A binder for the bacteriocin immunity protein from Bacilli faced a surface of mixed chemistry. Along the helices and loops of the site, aliphatic and aromatic side chains lay among amides, hydroxyls and charges. The problem was to cover the nonpolar groups without leaving the polar ones cut off from both water and bonding partners.

Target sequence: MKWFAGGQDRGKQVSVLINELLNELNDSRNIQLKHILIDYKDKLNKQQASVPFLLSQLNIEMAKAIQHDSSELSLKQKDIIKKITSLSNIRYGY

Starting minibinder, 66 residues: SFAVQLRIANGILSLILTEDEEIENRIIESLAKFLKENGVDYKEKFANLPGKPSLAEKAEEAWDSQ

The binder's first helix lay across the site, and its second helix reached target Y94. The end of its third helix and the following loop met the target around Q67 and S70. All structures and outcomes here were computed, and none was measured. Each trial made changes to the binder and was compared with the baseline, the best design up to that point.

## Trial 1: I12→H/I16→R

Two first-helix isoleucines became polar in I12→H/I16→R. I12 had rested on target A63 and Q67, while I16 touched target I66 and made a backbone hydrogen bond to target K78. The calculation strongly disfavored the pair. No reliable binding arrangement emerged, perhaps because polar groups were costly to bury where hydrocarbon had been.

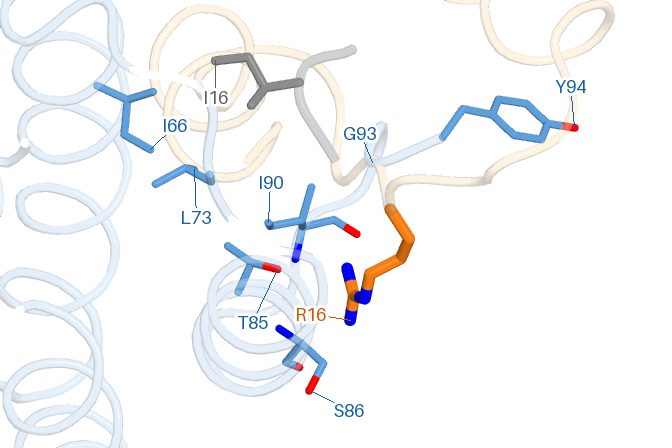
I16→R, with the variant laid onto the earlier pose, showing the old side chain in gray, the new one in orange and target residues including I66, L73 and T85 in blue. Only one of the repeated predictions is pictured each time, with dashes for its possible hydrogen bonds; some don't hold up in repeat predictions, and the text doesn't count them.

## Trial 2: G51→L

G51→L added a side chain to a loop glycine that had only grazed target E72. This change was heavily disfavored. The leucine found no lasting partner, and binder N48 lost its hydrogen bonds to target Q67 and S70. Glycine permits unusual backbone angles, so replacing it may have reshaped the loop.

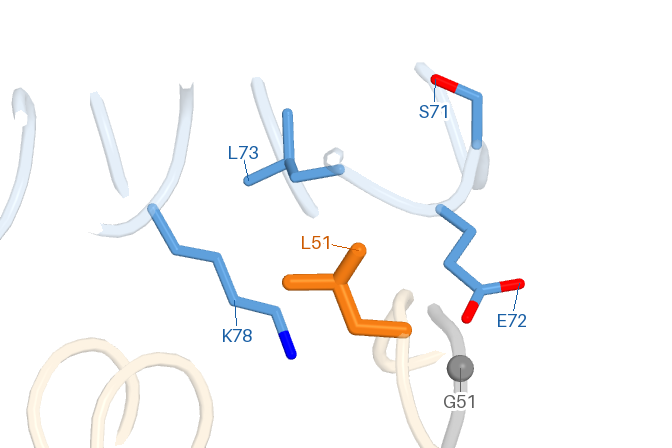
G51→L beside target S71, E72, L73 and K78.

## Trial 3: L6→I/P50→W

Before L6→I/P50→W, first-helix L6 lay against target S56 and I60, and loop residue P50 against target I66, S70 and S71. The calculation disfavored the variant by a wide margin. I6 kept only target I60, and W50 merely brushed target Q67. Binder L49 gained a backbone hydrogen bond to that glutamine, but binder K45 and N48 each lost one, and binder E19 lost its salt bridge. The loop probably shifted without its compact proline, although neither change was tested alone.

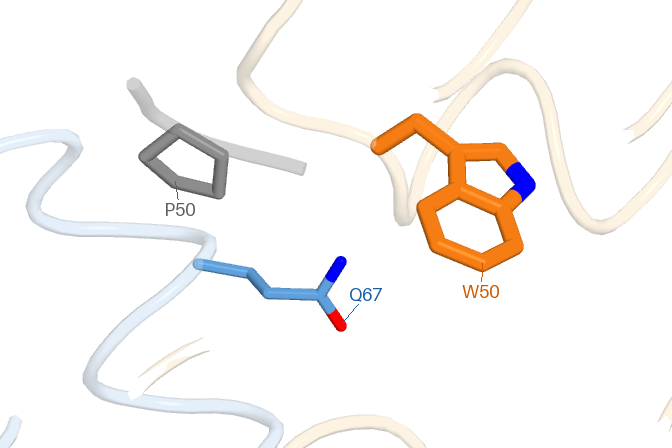
P50→W near target Q67, with the old binder laid onto the new pose.

## Trial 4: A9→I/L17→Y

A9→I/L17→Y enlarged two first-helix residues. A9 had touched target I60, and L17 had nestled among target K78, I81 and K82. The combination was strongly disfavored. The binder could not be placed with confidence, possibly because added bulk at either position kept the helix from settling.

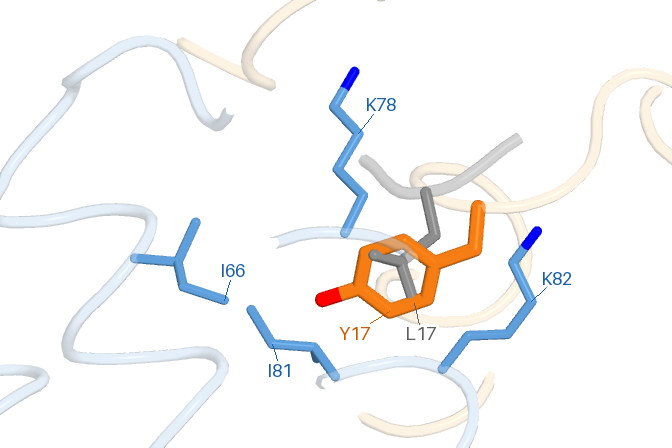
L17→Y with target I66, K78, I81 and K82.

## Trial 5: E19→D

Loop residue E19 formed a salt bridge with target K78, and E19→D shortened it by one methylene. The calculation had no clear preference, so glutamate stayed. Aspartate only skimmed target L75 and K78, suggesting that the bridge had contributed little, as is common where water competes for the charges.

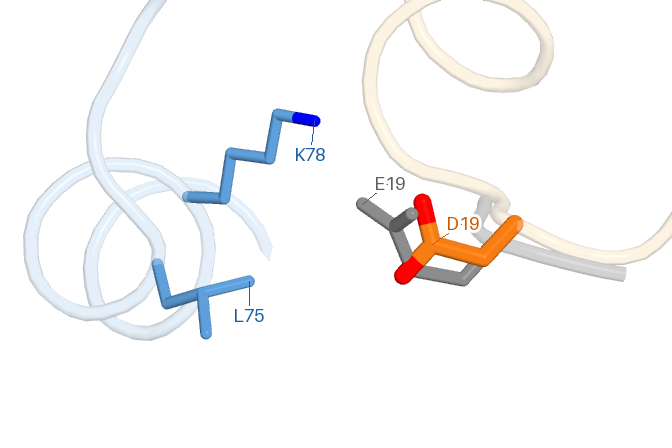
E19→D near target L75 and K78.

## Trial 6: R7→A/L49→I

R7→A/L49→I replaced a first-helix arginine with no persistent target contact and a loop leucine that grazed target Q67. The calculation favored the pair, which entered the baseline. A7 lightly touched target Y94, and I49 still grazed Q67. These faint contacts did not explain the gain, and neither change could be credited separately.

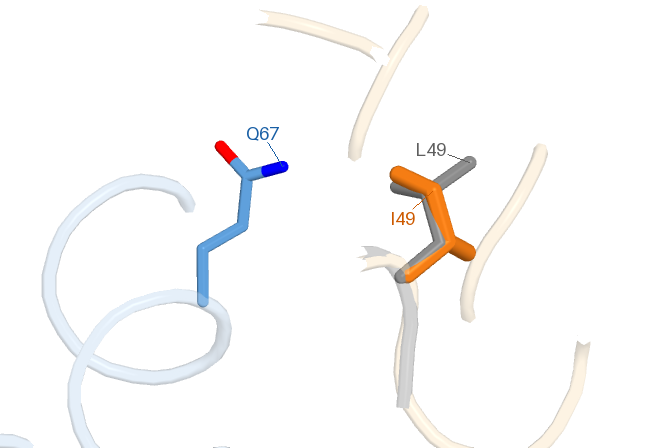
L49→I beside target Q67.

## Trial 7: L13→F/I49→A

First-helix L13 sat against target N59, M62 and A63, while binder I49 brushed target Q67. L13→F/I49→A enlarged the former and trimmed the latter. The result was sharply disfavored, and no dependable complex was predicted. A rigid ring may have fitted poorly in the leucine's place, or the loop may have needed the larger side chain.

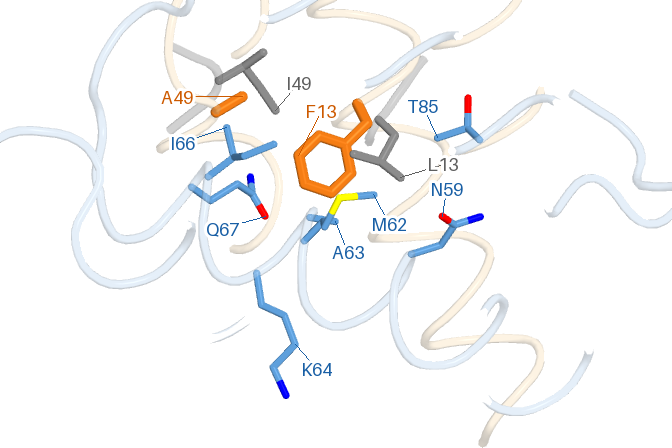
L13→F/I49→A laid onto the earlier pose, near target N59, M62, A63 and Q67.

## Trial 8: A9→I

A9→I was now tried alone, at the alanine facing target I60. The calculation strongly disfavored it. I9 still touched that residue, but binder F2 lost its contacts with target S56, Q57 and I60. The larger, branched side chain probably acted as a wedge, lifting the start of the helix.

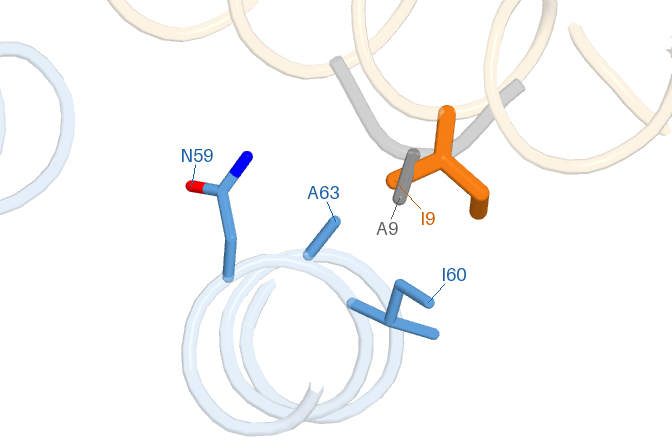
A9→I with target N59, I60 and A63.

## Trial 9: I12→S

I12→S put a small hydroxyl-bearing residue where isoleucine had covered target A63 and Q67. It too was heavily disfavored, leaving the binder's placement uncertain. The loss of nonpolar coverage was a likely cause, consistent with the result for the pair containing histidine here.

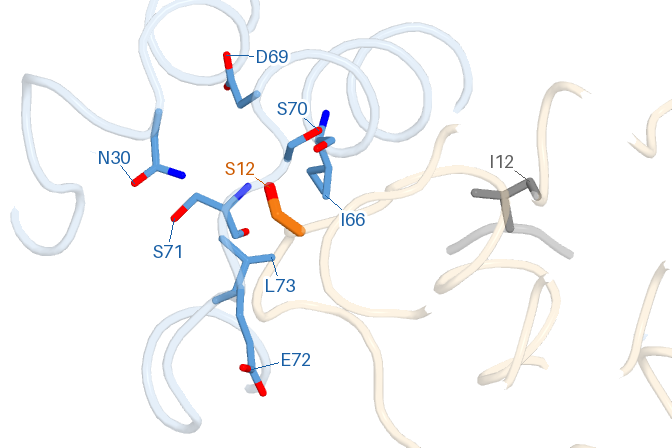
I12→S laid onto the earlier pose, with target residues including I66, S70 and L73.

## Trial 10: N10→M/L13→W

In N10→M/L13→W, both first-helix residues grew. N10 had lightly touched target N59 and Y94, and L13 had rested on target N59, M62 and A63. The calculation disfavored the pair by a large margin. Yet M10 lay against target N59, and W13 hydrogen-bonded to that residue's backbone while contacting target M62, A63, I66, L73 and I81. Binder I12, however, lost target A63, so the new contacts may have come at the expense of the helix's overall fit.

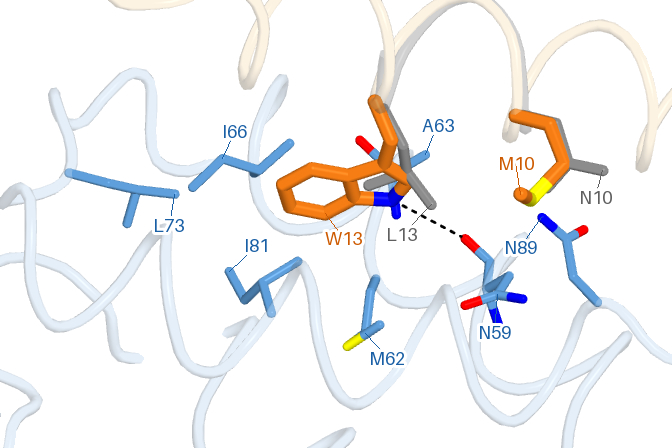
N10→M/L13→W among target N59, M62, A63, I66, L73 and I81.

## Trial 11: I16→E/I49→Y

I16→E/I49→Y introduced an acid where the first helix met target I66 and a ring where the loop grazed target Q67. The variant was strongly disfavored and had no well-defined bound position. As with arginine at position 16, a charge may have been ill suited to its nonpolar neighbor, though both trials included a second change.

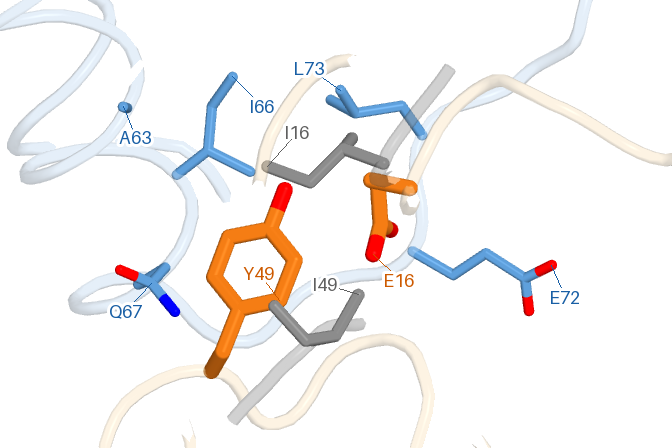
I16→E/I49→Y laid onto the earlier pose, near target A63, I66 and Q67.

## Trial 12: I28→V

I28→V removed one carbon from a second-helix residue that made no regular contact with the target. It was favored by the calculation and carried forward. Valine likewise had no lasting target partner, and binder N48 lost a backbone hydrogen bond to target Q67. The contacts offered no explanation, although packing within the binder may have improved.

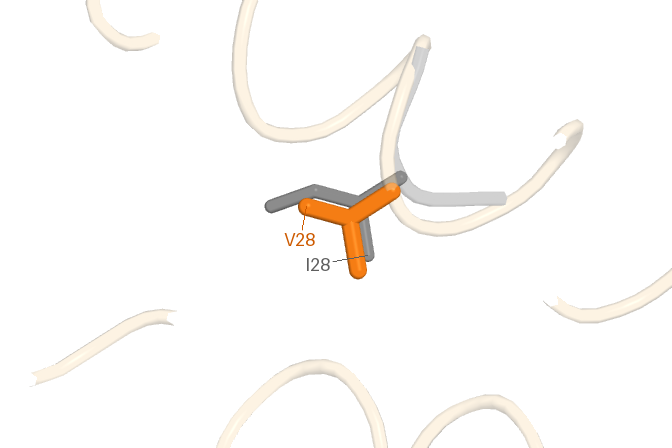
I28→V, with no target residue close enough to be drawn.

## Trial 13: F2→R/V4→I

F2→R/V4→I altered the start of the first helix, where F2 spanned target F53, S56, Q57 and I60 and V4 had no consistent partner. The calculation disfavored the pair. R2 stayed against target F53 and hydrogen-bonded to S56 and Q57 but lost I60, while binder I4 remained uninvolved. The polar bonds probably failed to repay the lost aromatic packing.

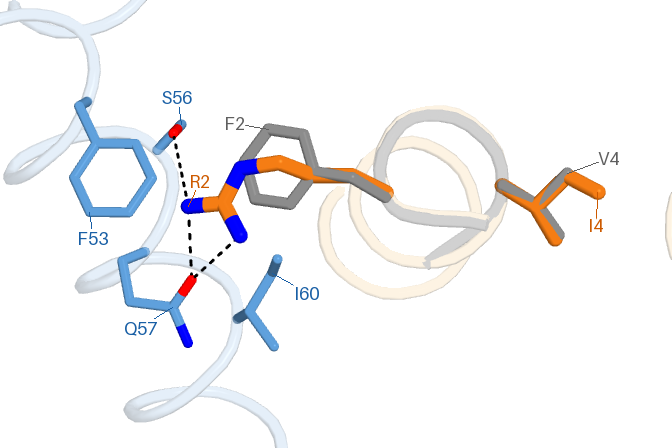
F2→R/V4→I with target F53, S56, Q57 and I60.

## Trial 14: Q5→S

Q5→S shortened a first-helix glutamine in glancing contact with target I60. It was neither favored nor disfavored, and the baseline kept glutamine. Serine made a similarly faint contact, suggesting that the longer side chain added little.

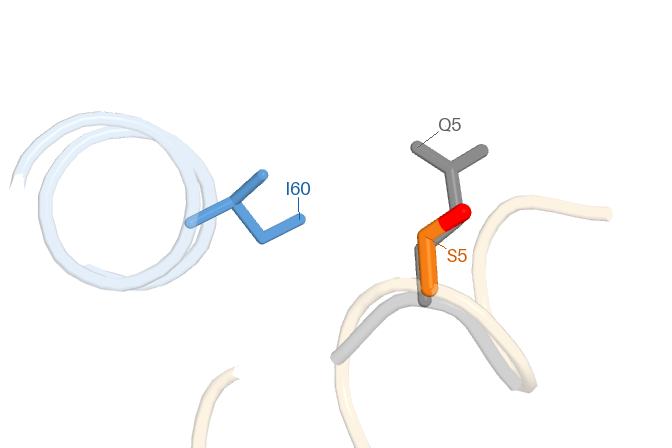
Q5→S beside target I60.

## Trial 15: Q5→Y/L17→F

Q5→Y/L17→F placed rings at the glutamine grazing target I60 and the leucine seated among target K78, I81 and K82. The calculation heavily disfavored them. Both rings kept those partners, but binder L13 lost target N59 and binder E19 lost target L75. Extra bulk may have displaced the helix, with neither ring isolated as the cause.

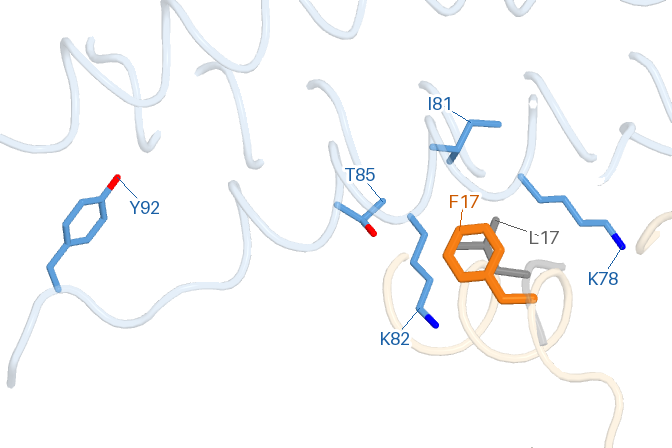
L17→F with target K78, I81, K82, T85 and Y92.

## Trial 16: S14→R/I49→L

S14→R/I49→L replaced a first-helix serine that brushed target Y92 and restored leucine where isoleucine grazed target Q67. This variant was disfavored. R14 had no stable target contact, whereas L49 settled more fully against Q67. The contacts did not account for the decline.

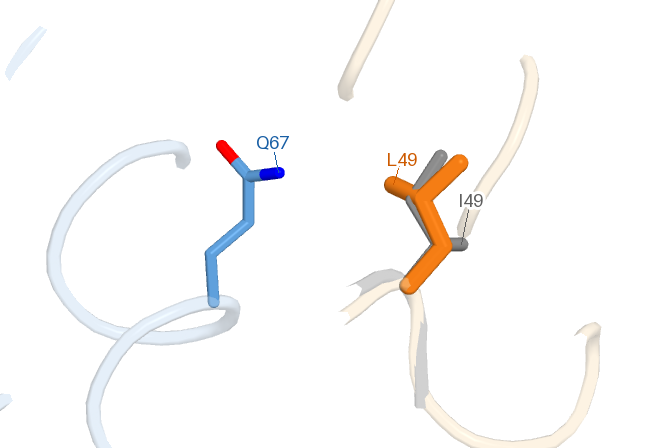
I49→L beside target Q67.

## Trial 17: S14→K

S14→K gave the serine near target Y92 a positively charged replacement, with no other change. The calculation rated it about level with the baseline, which stood. Lysine made no sustained target contact. Its tolerance hinted that the preceding penalty came from position 49, although lysine and arginine are not interchangeable.

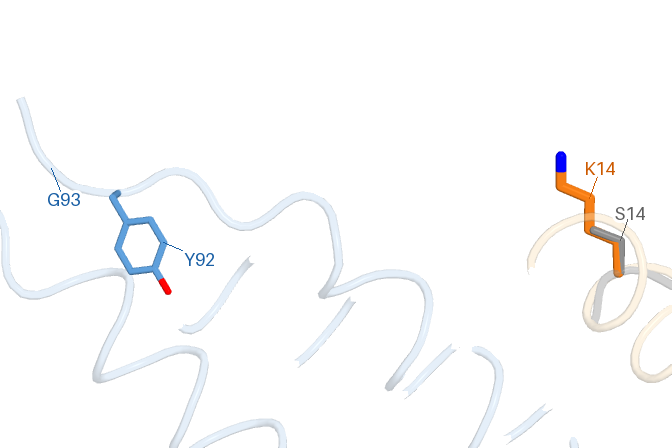
S14→K near target Y92 and G93.

## Trial 18: N48→Y

By this stage, loop residue N48 made only light contact with target Q67 and S70. N48→Y gave it an aromatic ring, which the calculation strongly disfavored. Y48 lay against target Q67 and formed a backbone hydrogen bond to it, while binder I27 and L31 gained contacts with target Y92. Those distant gains suggested a shift of the binder but did not explain the penalty.

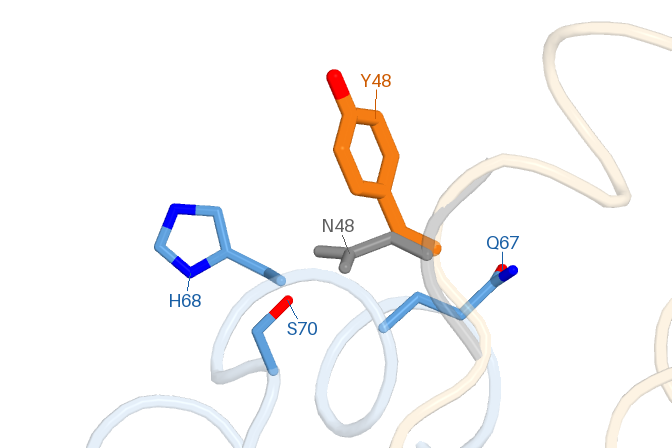
N48→Y with target Q67, H68 and S70.

## Trial 19: L13→V/P50→V

L13→V/P50→V changed the helix leucine touching target N59 and A63 and the loop proline touching target I66, S70, S71 and E72. The pair was sharply disfavored, with no convincing bound arrangement. Valine may have lacked the reach of leucine, the backbone restraint of proline, or both.

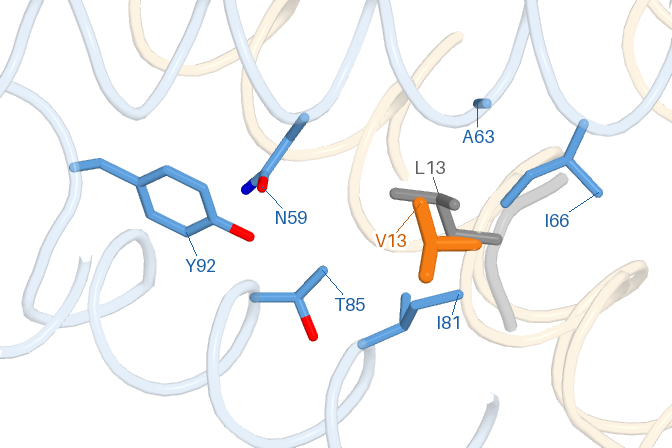
L13→V with target residues including N59, A63, I66 and I81.

## The final design and its interface

The best design carried R7→A/I28→V/L49→I. The calculation strongly favored it over the start and predicted its interface with confidence.

Final sequence: SFAVQLAIANGILSLILTEDEEIENRIVESLAKFLKENGVDYKEKFANIPGKPSLAEKAEEAWDSQ

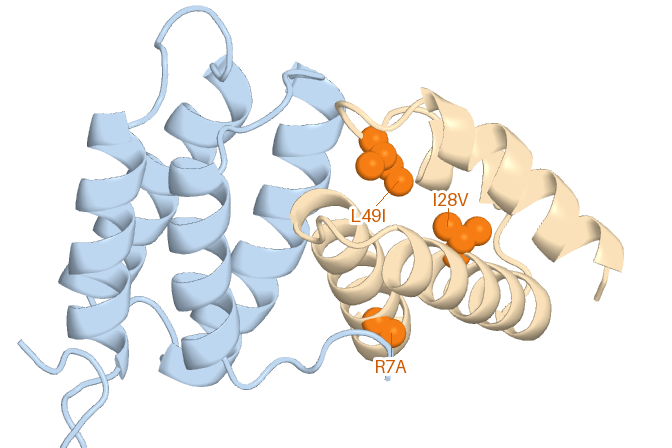
The final complex, with the target pale blue, the binder pale orange and the side chains that differ from the start as orange spheres.

The predictions favored a mostly nonpolar face on the binder's first helix, with side chains matched in size to the target surface. An aromatic F2 covered target F53 through I60, L6 met target S56, I60 and I90, and a small A9 left room for target I60. Aliphatic I12, L13 and I16 covered the region around target A63 and I66, and L17 sat among target K78, I81 and K82. Single changes supported a small residue at position 9 and a nonpolar one at 12, while the other preferences on this face rested on paired changes.

The binder's loop supplied a second patch, with compact P50 against target I66 and S70 through E72, and was best with asparagine at 48 and glycine at 51. Binder N10, E19, S30 and K45 completed the interface. Positions 5, 14 and 19 each tolerated a polar substitution, and the favored changes all lay at the rim or away from the target.

For predicted binding, the things to avoid were charged or polar groups at the nonpolar positions, added bulk where the helix already fitted closely, and large replacements at loop positions 48, 50 and 51. Additional contacts alone were no assurance that the calculation would favor a design.